# A nanobody against a DUF5348 domain-containing protein

The surface covered by this nanobody belongs to a DUF5348 domain-containing protein from Pseudomonadaceae. It combines strands carrying aromatic side chains with loops rich in acidic residues. All structures and outcomes described here came from computation, and none was measured in the laboratory.

Target sequence: MLKPGVRYLLIDLDESIPGYLLDNIYYEDGHRCGELKDGTFYYNMIDGITGEPKYPDGRAGHLDGMEIIRVGDGLRFRLEPEDA

Starting nanobody: QVQLVESGGGLVQPGGSLRLSCAASGFTLRNYWMSWVRQAPGEGFEWVSSIGRIGLTQDGDSAKGRFTTSRDDAKNTLYLQMSNLQPEDTGVYYCATAKRTGVTVTYESWGQGTQVTVSS

Predicted structure:
């Protein structure tokens, strides 16, 4: 269960960090790029004017423990809390 | 220096296939939103598809069901596999670094383009 107010780094196989989750919103470079909703991970564009997510069909994967499992090939991104 | 070089274009008959490549240098391609964009003679640019940092794609209406965008991180190269090509797909195809802001896309770095011609 992801803690409120805690940034969770999304970590790829090569230890690169494409983005992070904060309060179930996924960010890249400070921009909202997706969300976790009911265990489903969505990776799609955010409305740049309102800041609200836009996802006609952006299903990108699902949460499994502390990992995001990518749709299609099942690639696992690790989630680690960023300590302050 | 940042550089994008497209290749793989050519002349094909309707219904044919082509695979375009976009070799990137001076930056790590997987860390960017990347897009394929095309321009038909006498027309503006049309978004074809994009691939995000986590390796998933979004396709424009013209690409759905026919074109597949992929990325080879080891070769720092973006691909566009095109199938069932039609004359309206004729144009110059560019790869570009892209930034998505709301419903608009801003293209920051571009390649020189590769010509695709679909004609009987």

Numbering runs sequentially along each chain, without an antibody scheme. At the start, CDR1 residue R30 formed salt bridges with target D12 and D14, while W33 lay against target Y43. In CDR2, R53 paired with target D29, I54 sat among target P18, F41, Y43 and F77, and L56 covered target A60 and R70. Every substitution below was made in the nanobody and compared with the working design, the best one up to that point.

## CDR2 and CDR3 along target residues 43 to 54

The first step combined G52S, T101S and V103T and was predicted to be strongly advantageous. Serine 52 rested against target Y43, which glycine had only grazed. In CDR3, S101 and T103 made faint new contacts, with target H31 and with T50 and G51 respectively. Nanobody W33 traded target Y43 for I46, and L56 gained contact with Y43. A closer fit around that tyrosine may have helped, though no substitution was tested separately. All three entered the working design.

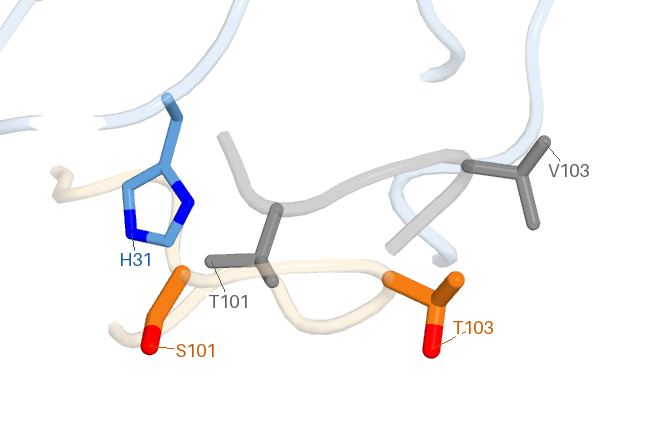
V103T and T101S near target H31, with the earlier binder overlaid on the new pose, old side chains in gray, new ones in orange and target residues in blue. The close-ups each come from a single predicted structure, whose polar contacts are dashed; some don't hold up in repeat predictions, and the text doesn't count them.

Q58E, made alone, was predicted to be damaging. The glutamine had leaned on target M45 and hydrogen-bonded to the backbone of I46. Glutamate kept M45 and formed a salt bridge with target K54, but lost the hydrogen bond. A carboxylate cannot donate as an amide does, and the new charge pair apparently did not compensate. Q58 stayed.

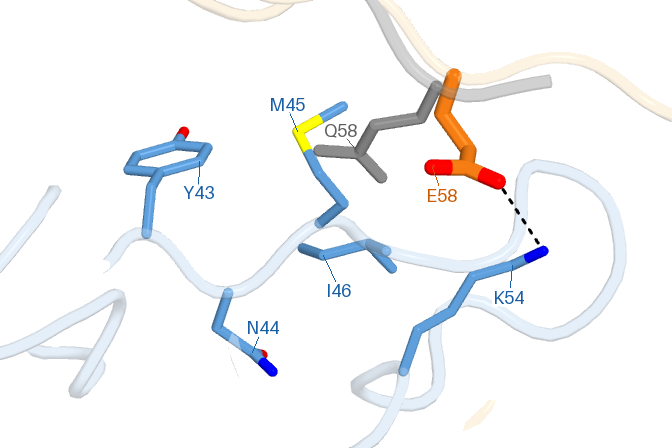
Q58E beside target M45, I46 and K54.

For T103V, T104S and V105I together, the prediction was severely damaging. Valine 103 met target P53 in place of T50 and G51, the faint contact at position 104 moved from target T50 to G51, and isoleucine 105 added target I46 to G48. These additional nonpolar contacts did not explain the decline, and the set was discarded.

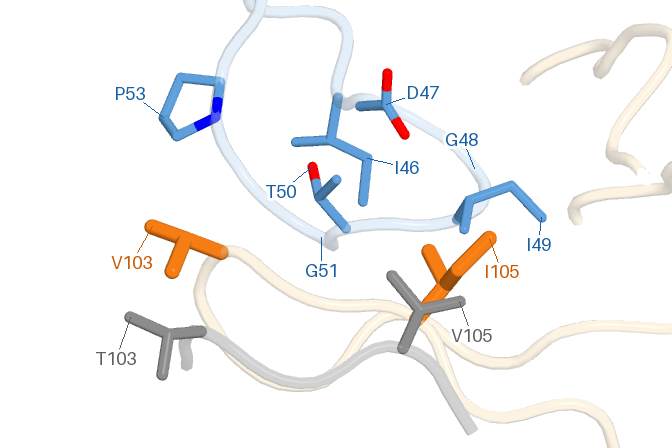
V105I and T103V along the target stretch from I46 to P53.

## The CDR1 and CDR2 core and the adjoining CDR3 loop

W33A, G55Y and Q58F were predicted to be highly damaging, and the variant could not be placed reliably on the target. Alanine removed the ring that had covered target I46, phenylalanine could not reproduce Q58's hydrogen bond to the I46 backbone, and tyrosine added bulk near target R70. Any of these could have contributed.

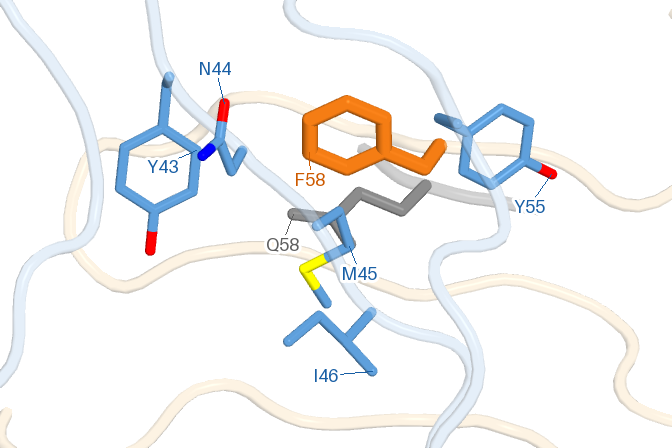
Q58F with target Y43, N44, M45, I46 and Y55.

The next step, R53Y with G55L and Y107N, was also predicted to be very damaging. No dependable binding mode emerged. R53 had paired with target D29 and hydrogen-bonded to the P18 backbone, while Y107 had both covered target G48 and bonded to its backbone. Losing the charge at one position and the reach at the other plausibly mattered, as might replacing the flexible G55.

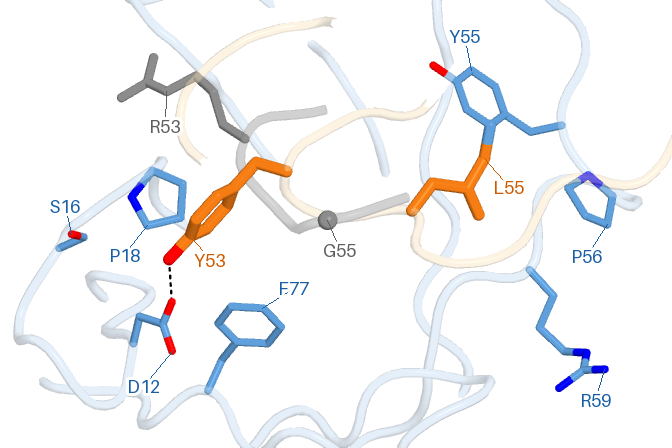
R53Y and G55L among target residues including D12, S16, P18 and F77.

A heavily damaging effect was predicted for G55V, R100E and T104S. Valine 55 reached target Y43, but the whole nanobody shifted. R100 had lain against target I46, whereas glutamate only brushed target D29, a like charge, and serine 104 had no lasting contact. Nanobody W33 lost target I46, and W47 lost target D47. The charge reversal near an acidic surface was one possible cause. The working design remained that of the first step.

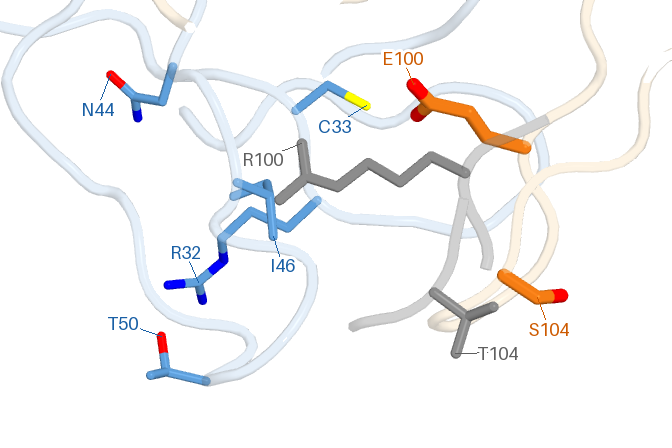
R100E and T104S with target R32, C33, N44, I46 and T50.

On its own, G102M was predicted to be severely damaging. The glycine had made a backbone hydrogen bond to target H31, and with methionine the position of the nanobody became uncertain. A long side chain may not have fitted where CDR3 approached the target so closely, so it was not adopted.

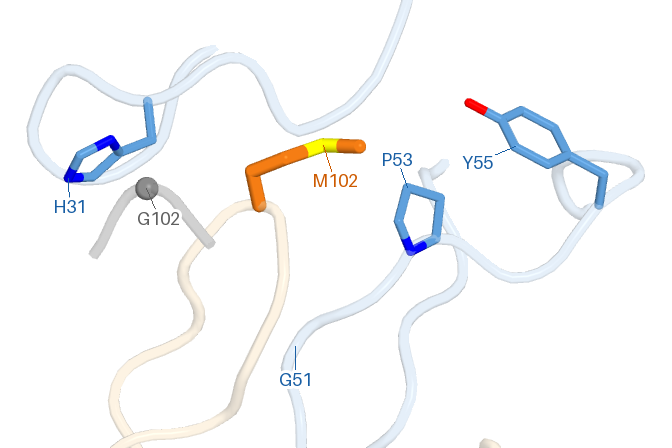
G102M overlaid on the earlier design's pose, with target H31, G51, P53 and Y55.

W33L, S50G and K99R made up a step predicted to be damaging. Leucine 33 touched target M45 instead of I46, the light contact at position 50 moved from target G48 to M45, and neither residue at 99 engaged the target consistently. Nanobody R100 gained hydrogen bonds to target H31 and N44, but these may not have offset the loss of the broad tryptophan ring. None of the three was kept.

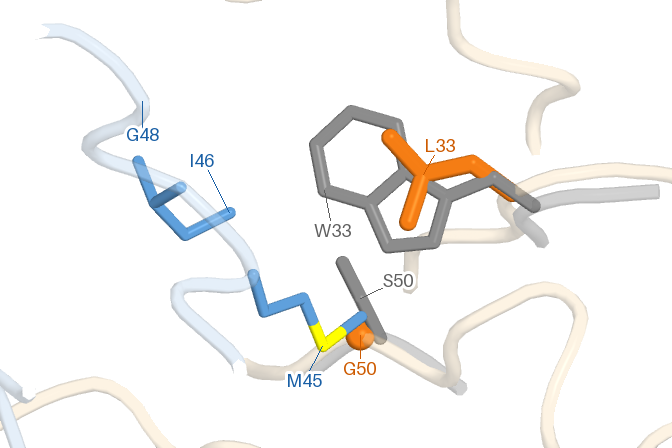
W33L and S50G facing target M45, I46 and G48.

S52R, R100T and S101I were predicted to be strongly damaging and left the complex without a trustworthy arrangement. Arginine may have been too large for the place serine held against target Y43. Threonine also removed the long side chain that had reached target I46, while isoleucine added bulk beside target H31.

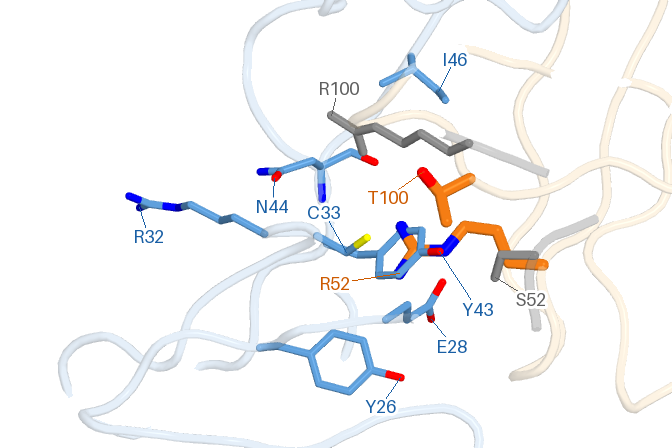
R100T and S52R overlaid on the earlier design's pose, with target residues including E28, Y43, N44 and I46.

## The hydrophobic patch and its polar rim

I54M was predicted to be tolerated, with essentially no change. Like isoleucine, methionine nestled among target P18, Y26, F41 and F77 and kept the backbone hydrogen bond to target R70. It gave up target Y43 and reached L10. The patch therefore seemed to accept either nonpolar shape, and the working design retained isoleucine.

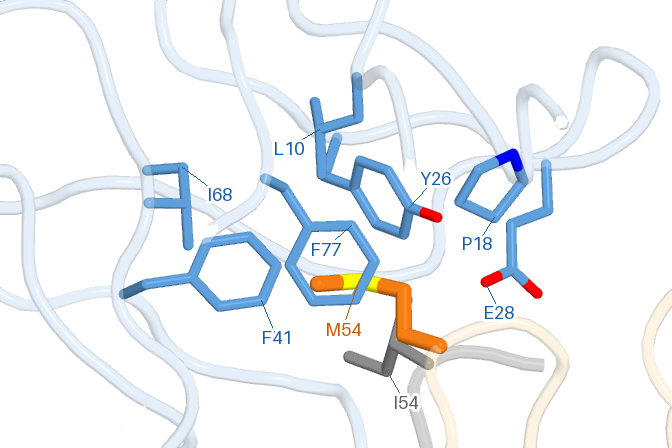
I54M among target L10, P18, Y26, F41 and F77.

Combining R30K, L56K and S101D was predicted to be very damaging, with no credible placement on the target. Lysine 30 preserved the charge that had paired with target D12, though not its geometry. Lysine 56 put a positive charge where leucine had covered target Y43, A60 and R70, and aspartate 101 added a negative one near target H31. Repulsion from R70 was a plausible contributor, but was not isolated.

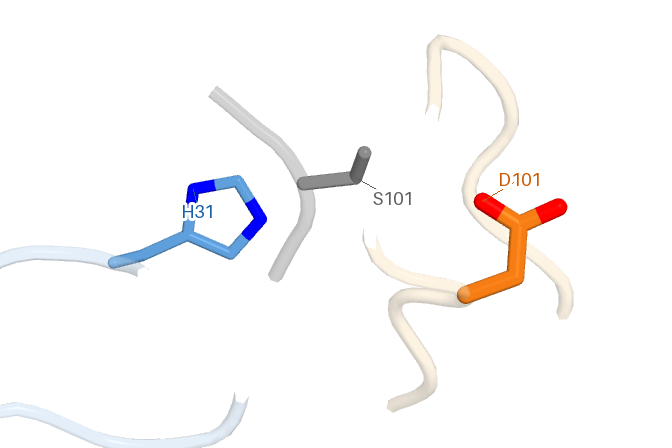
S101D overlaid on the earlier design's pose, next to target H31.

The prediction for N31R, L56W and R100E was likewise severely damaging, and the docking was again unresolved. N31 had hydrogen-bonded to target S16, L56 had fitted against target Y43, A60 and R70, and R100 had contacted target I46. Overfilling the first two sites or reversing the charge at the third could each have been responsible. The working design was unchanged.

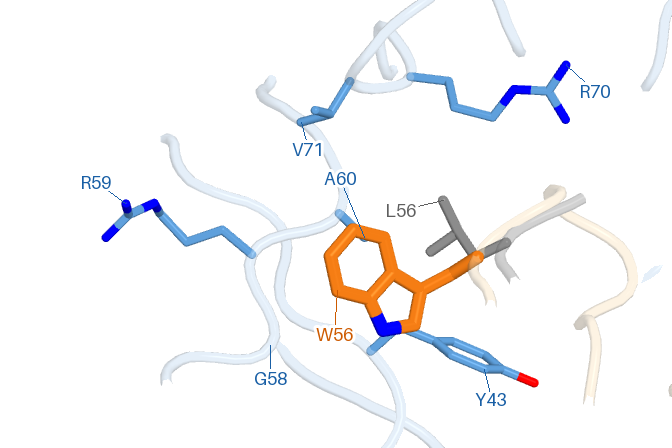
L56W with target Y43, R59, A60, R70 and V71.

## The end of CDR2 and neighbouring sites

T57I, Q58E and D59Y together were predicted to be advantageous. Isoleucine 57 skimmed target M45 as threonine had, and tyrosine 59 lightly met target K54. Glutamate 58 stayed on M45 but again lacked the hydrogen bond to the target I46 backbone. In CDR3, R100 gained a hydrogen bond to the target N44 backbone, and V105 reached I46. Since Q58E alone had been unfavorable, its partners probably compensated, perhaps in part by removing the adjacent negative charge at 59. All three were carried forward.

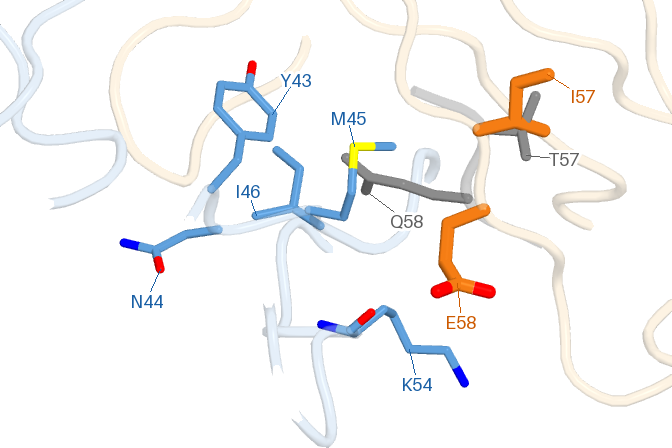
Q58E and T57I near target Y43, M45, I46 and K54.

Y32H, Y59D and T103I were predicted to be highly damaging. Position 32 remained out of steady contact, and aspartate 59 grazed target K54 much as tyrosine had. Isoleucine 103 kept a faint contact with target G51 but lost those with I46 and T50. These small differences hardly explained the size of the decline, although the step did remove a hydroxyl at 103 and restore an acid beside nanobody E58. It was dropped.

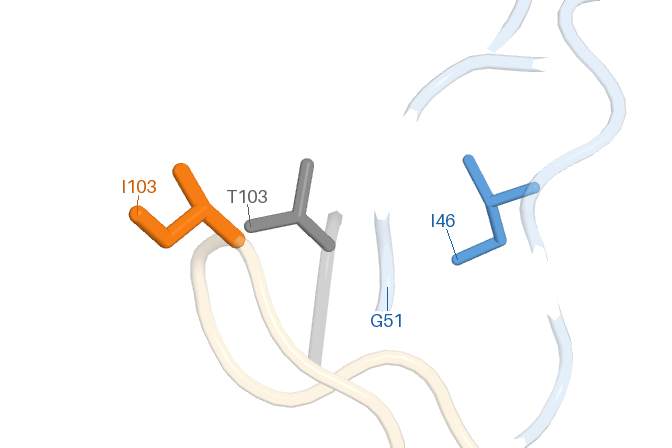
T103I near target I46 and G51.

S52D, Y59R and Y107H formed another step predicted to be strongly damaging, and no reliable complex was obtained. Aspartate placed a charge against target Y43, arginine brought a like charge toward target K54, and histidine shortened the side chain that had bonded to the target G48 backbone. Their separate effects could not be distinguished.

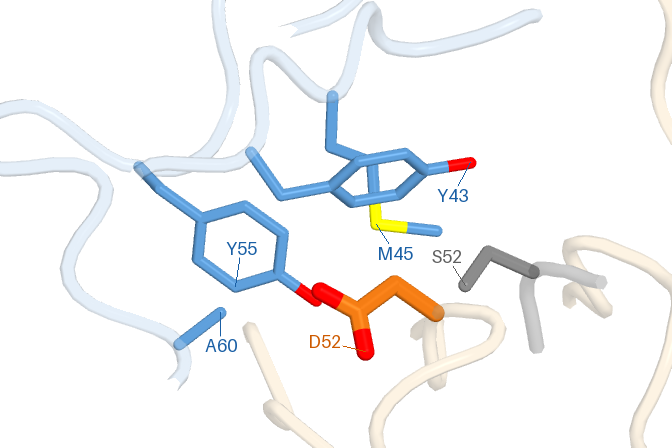
S52D with target Y43, M45, Y55 and A60.

## Single positions in CDR3 and CDR2

G102T was predicted to be advantageous. In the working design, the glycine by then made only slight contact with target H31 and I46, whereas threonine hydrogen-bonded to the backbone of target R32. Taken with the earlier methionine result, this suggested room for a short polar side chain but not a long nonpolar one. T102 joined the working design.

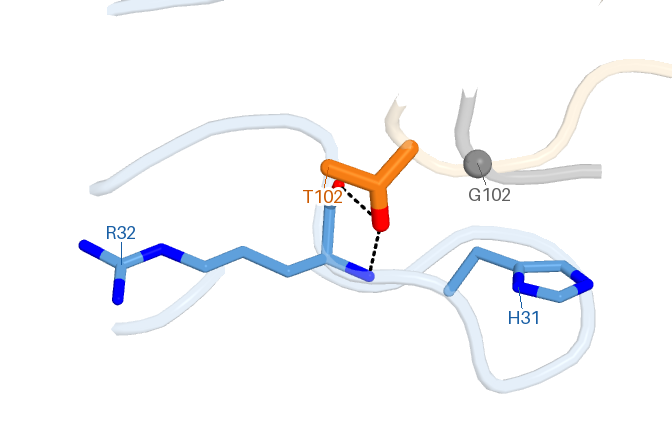
G102T beside target H31 and R32.

The single substitution I54E was predicted to be severely damaging. Isoleucine had filled the patch formed by target P18, F41, Y43 and F77, and with glutamate no convincing pose remained. Burying a carboxylate among these rings was probably too costly, an interpretation consistent with the tolerance for methionine. I54 stayed.

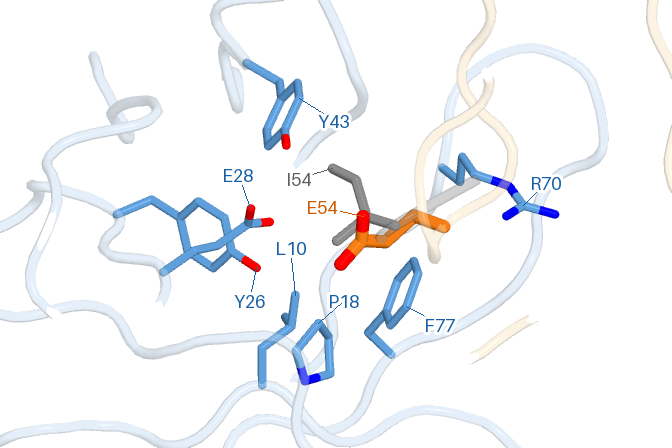
I54E overlaid on the earlier design's pose, with target residues including P18, Y26, Y43, R70 and F77.

## What the target favors in a binder

The best design overall carried G52S, T57I, Q58E, D59Y, T101S, G102T and V103T. It was predicted to be far better than the starting nanobody, with a confidently modelled interface.

Final nanobody: QVQLVESGGGLVQPGGSLRLSCAASGFTLRNYWMSWVRQAPGEGFEWVSSISRIGLIEYGDSAKGRFTTSRDDAKNTLYLQMSNLQPEDTGVYYCATAKRSTTTVTYESWGQGTQVTVSS

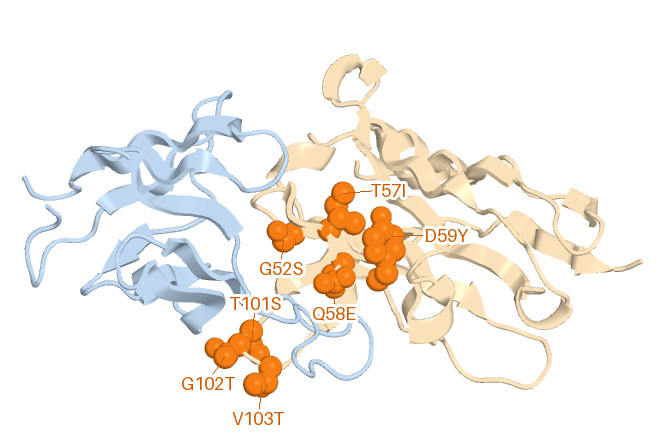
The final complex, with the target in pale blue, the nanobody in pale orange and side chains that differ from the start as orange spheres.

The clearest preferences came from single substitutions. The predictions favored a nonpolar side chain, isoleucine or methionine, at nanobody position 54 on the target patch around P18, F41 and F77. At 102, they favored a short hydrogen-bonding side chain that could reach the target R32 backbone.

Evidence for the other positions came from combined substitutions and modelled contacts, so it was less certain. Around target Y43, M45 and I46, the predictions favored the large ring of W33, a small S52 and a medium-sized nonpolar L56. Nanobody R30 and R53 supplied positive partners for target D12 and D29, and R100 reached target Y43, N44 and I46. Nanobody W47, V105 and Y107 covered the target loop around G48, while framework D61 paired with target K54.

The predictions argued against an acid at 54, a long side chain such as methionine at 102, and Q58E without its accompanying changes. Every step that replaced G55, removed R100 or put a charge at 52 also fared much worse, though always alongside other substitutions.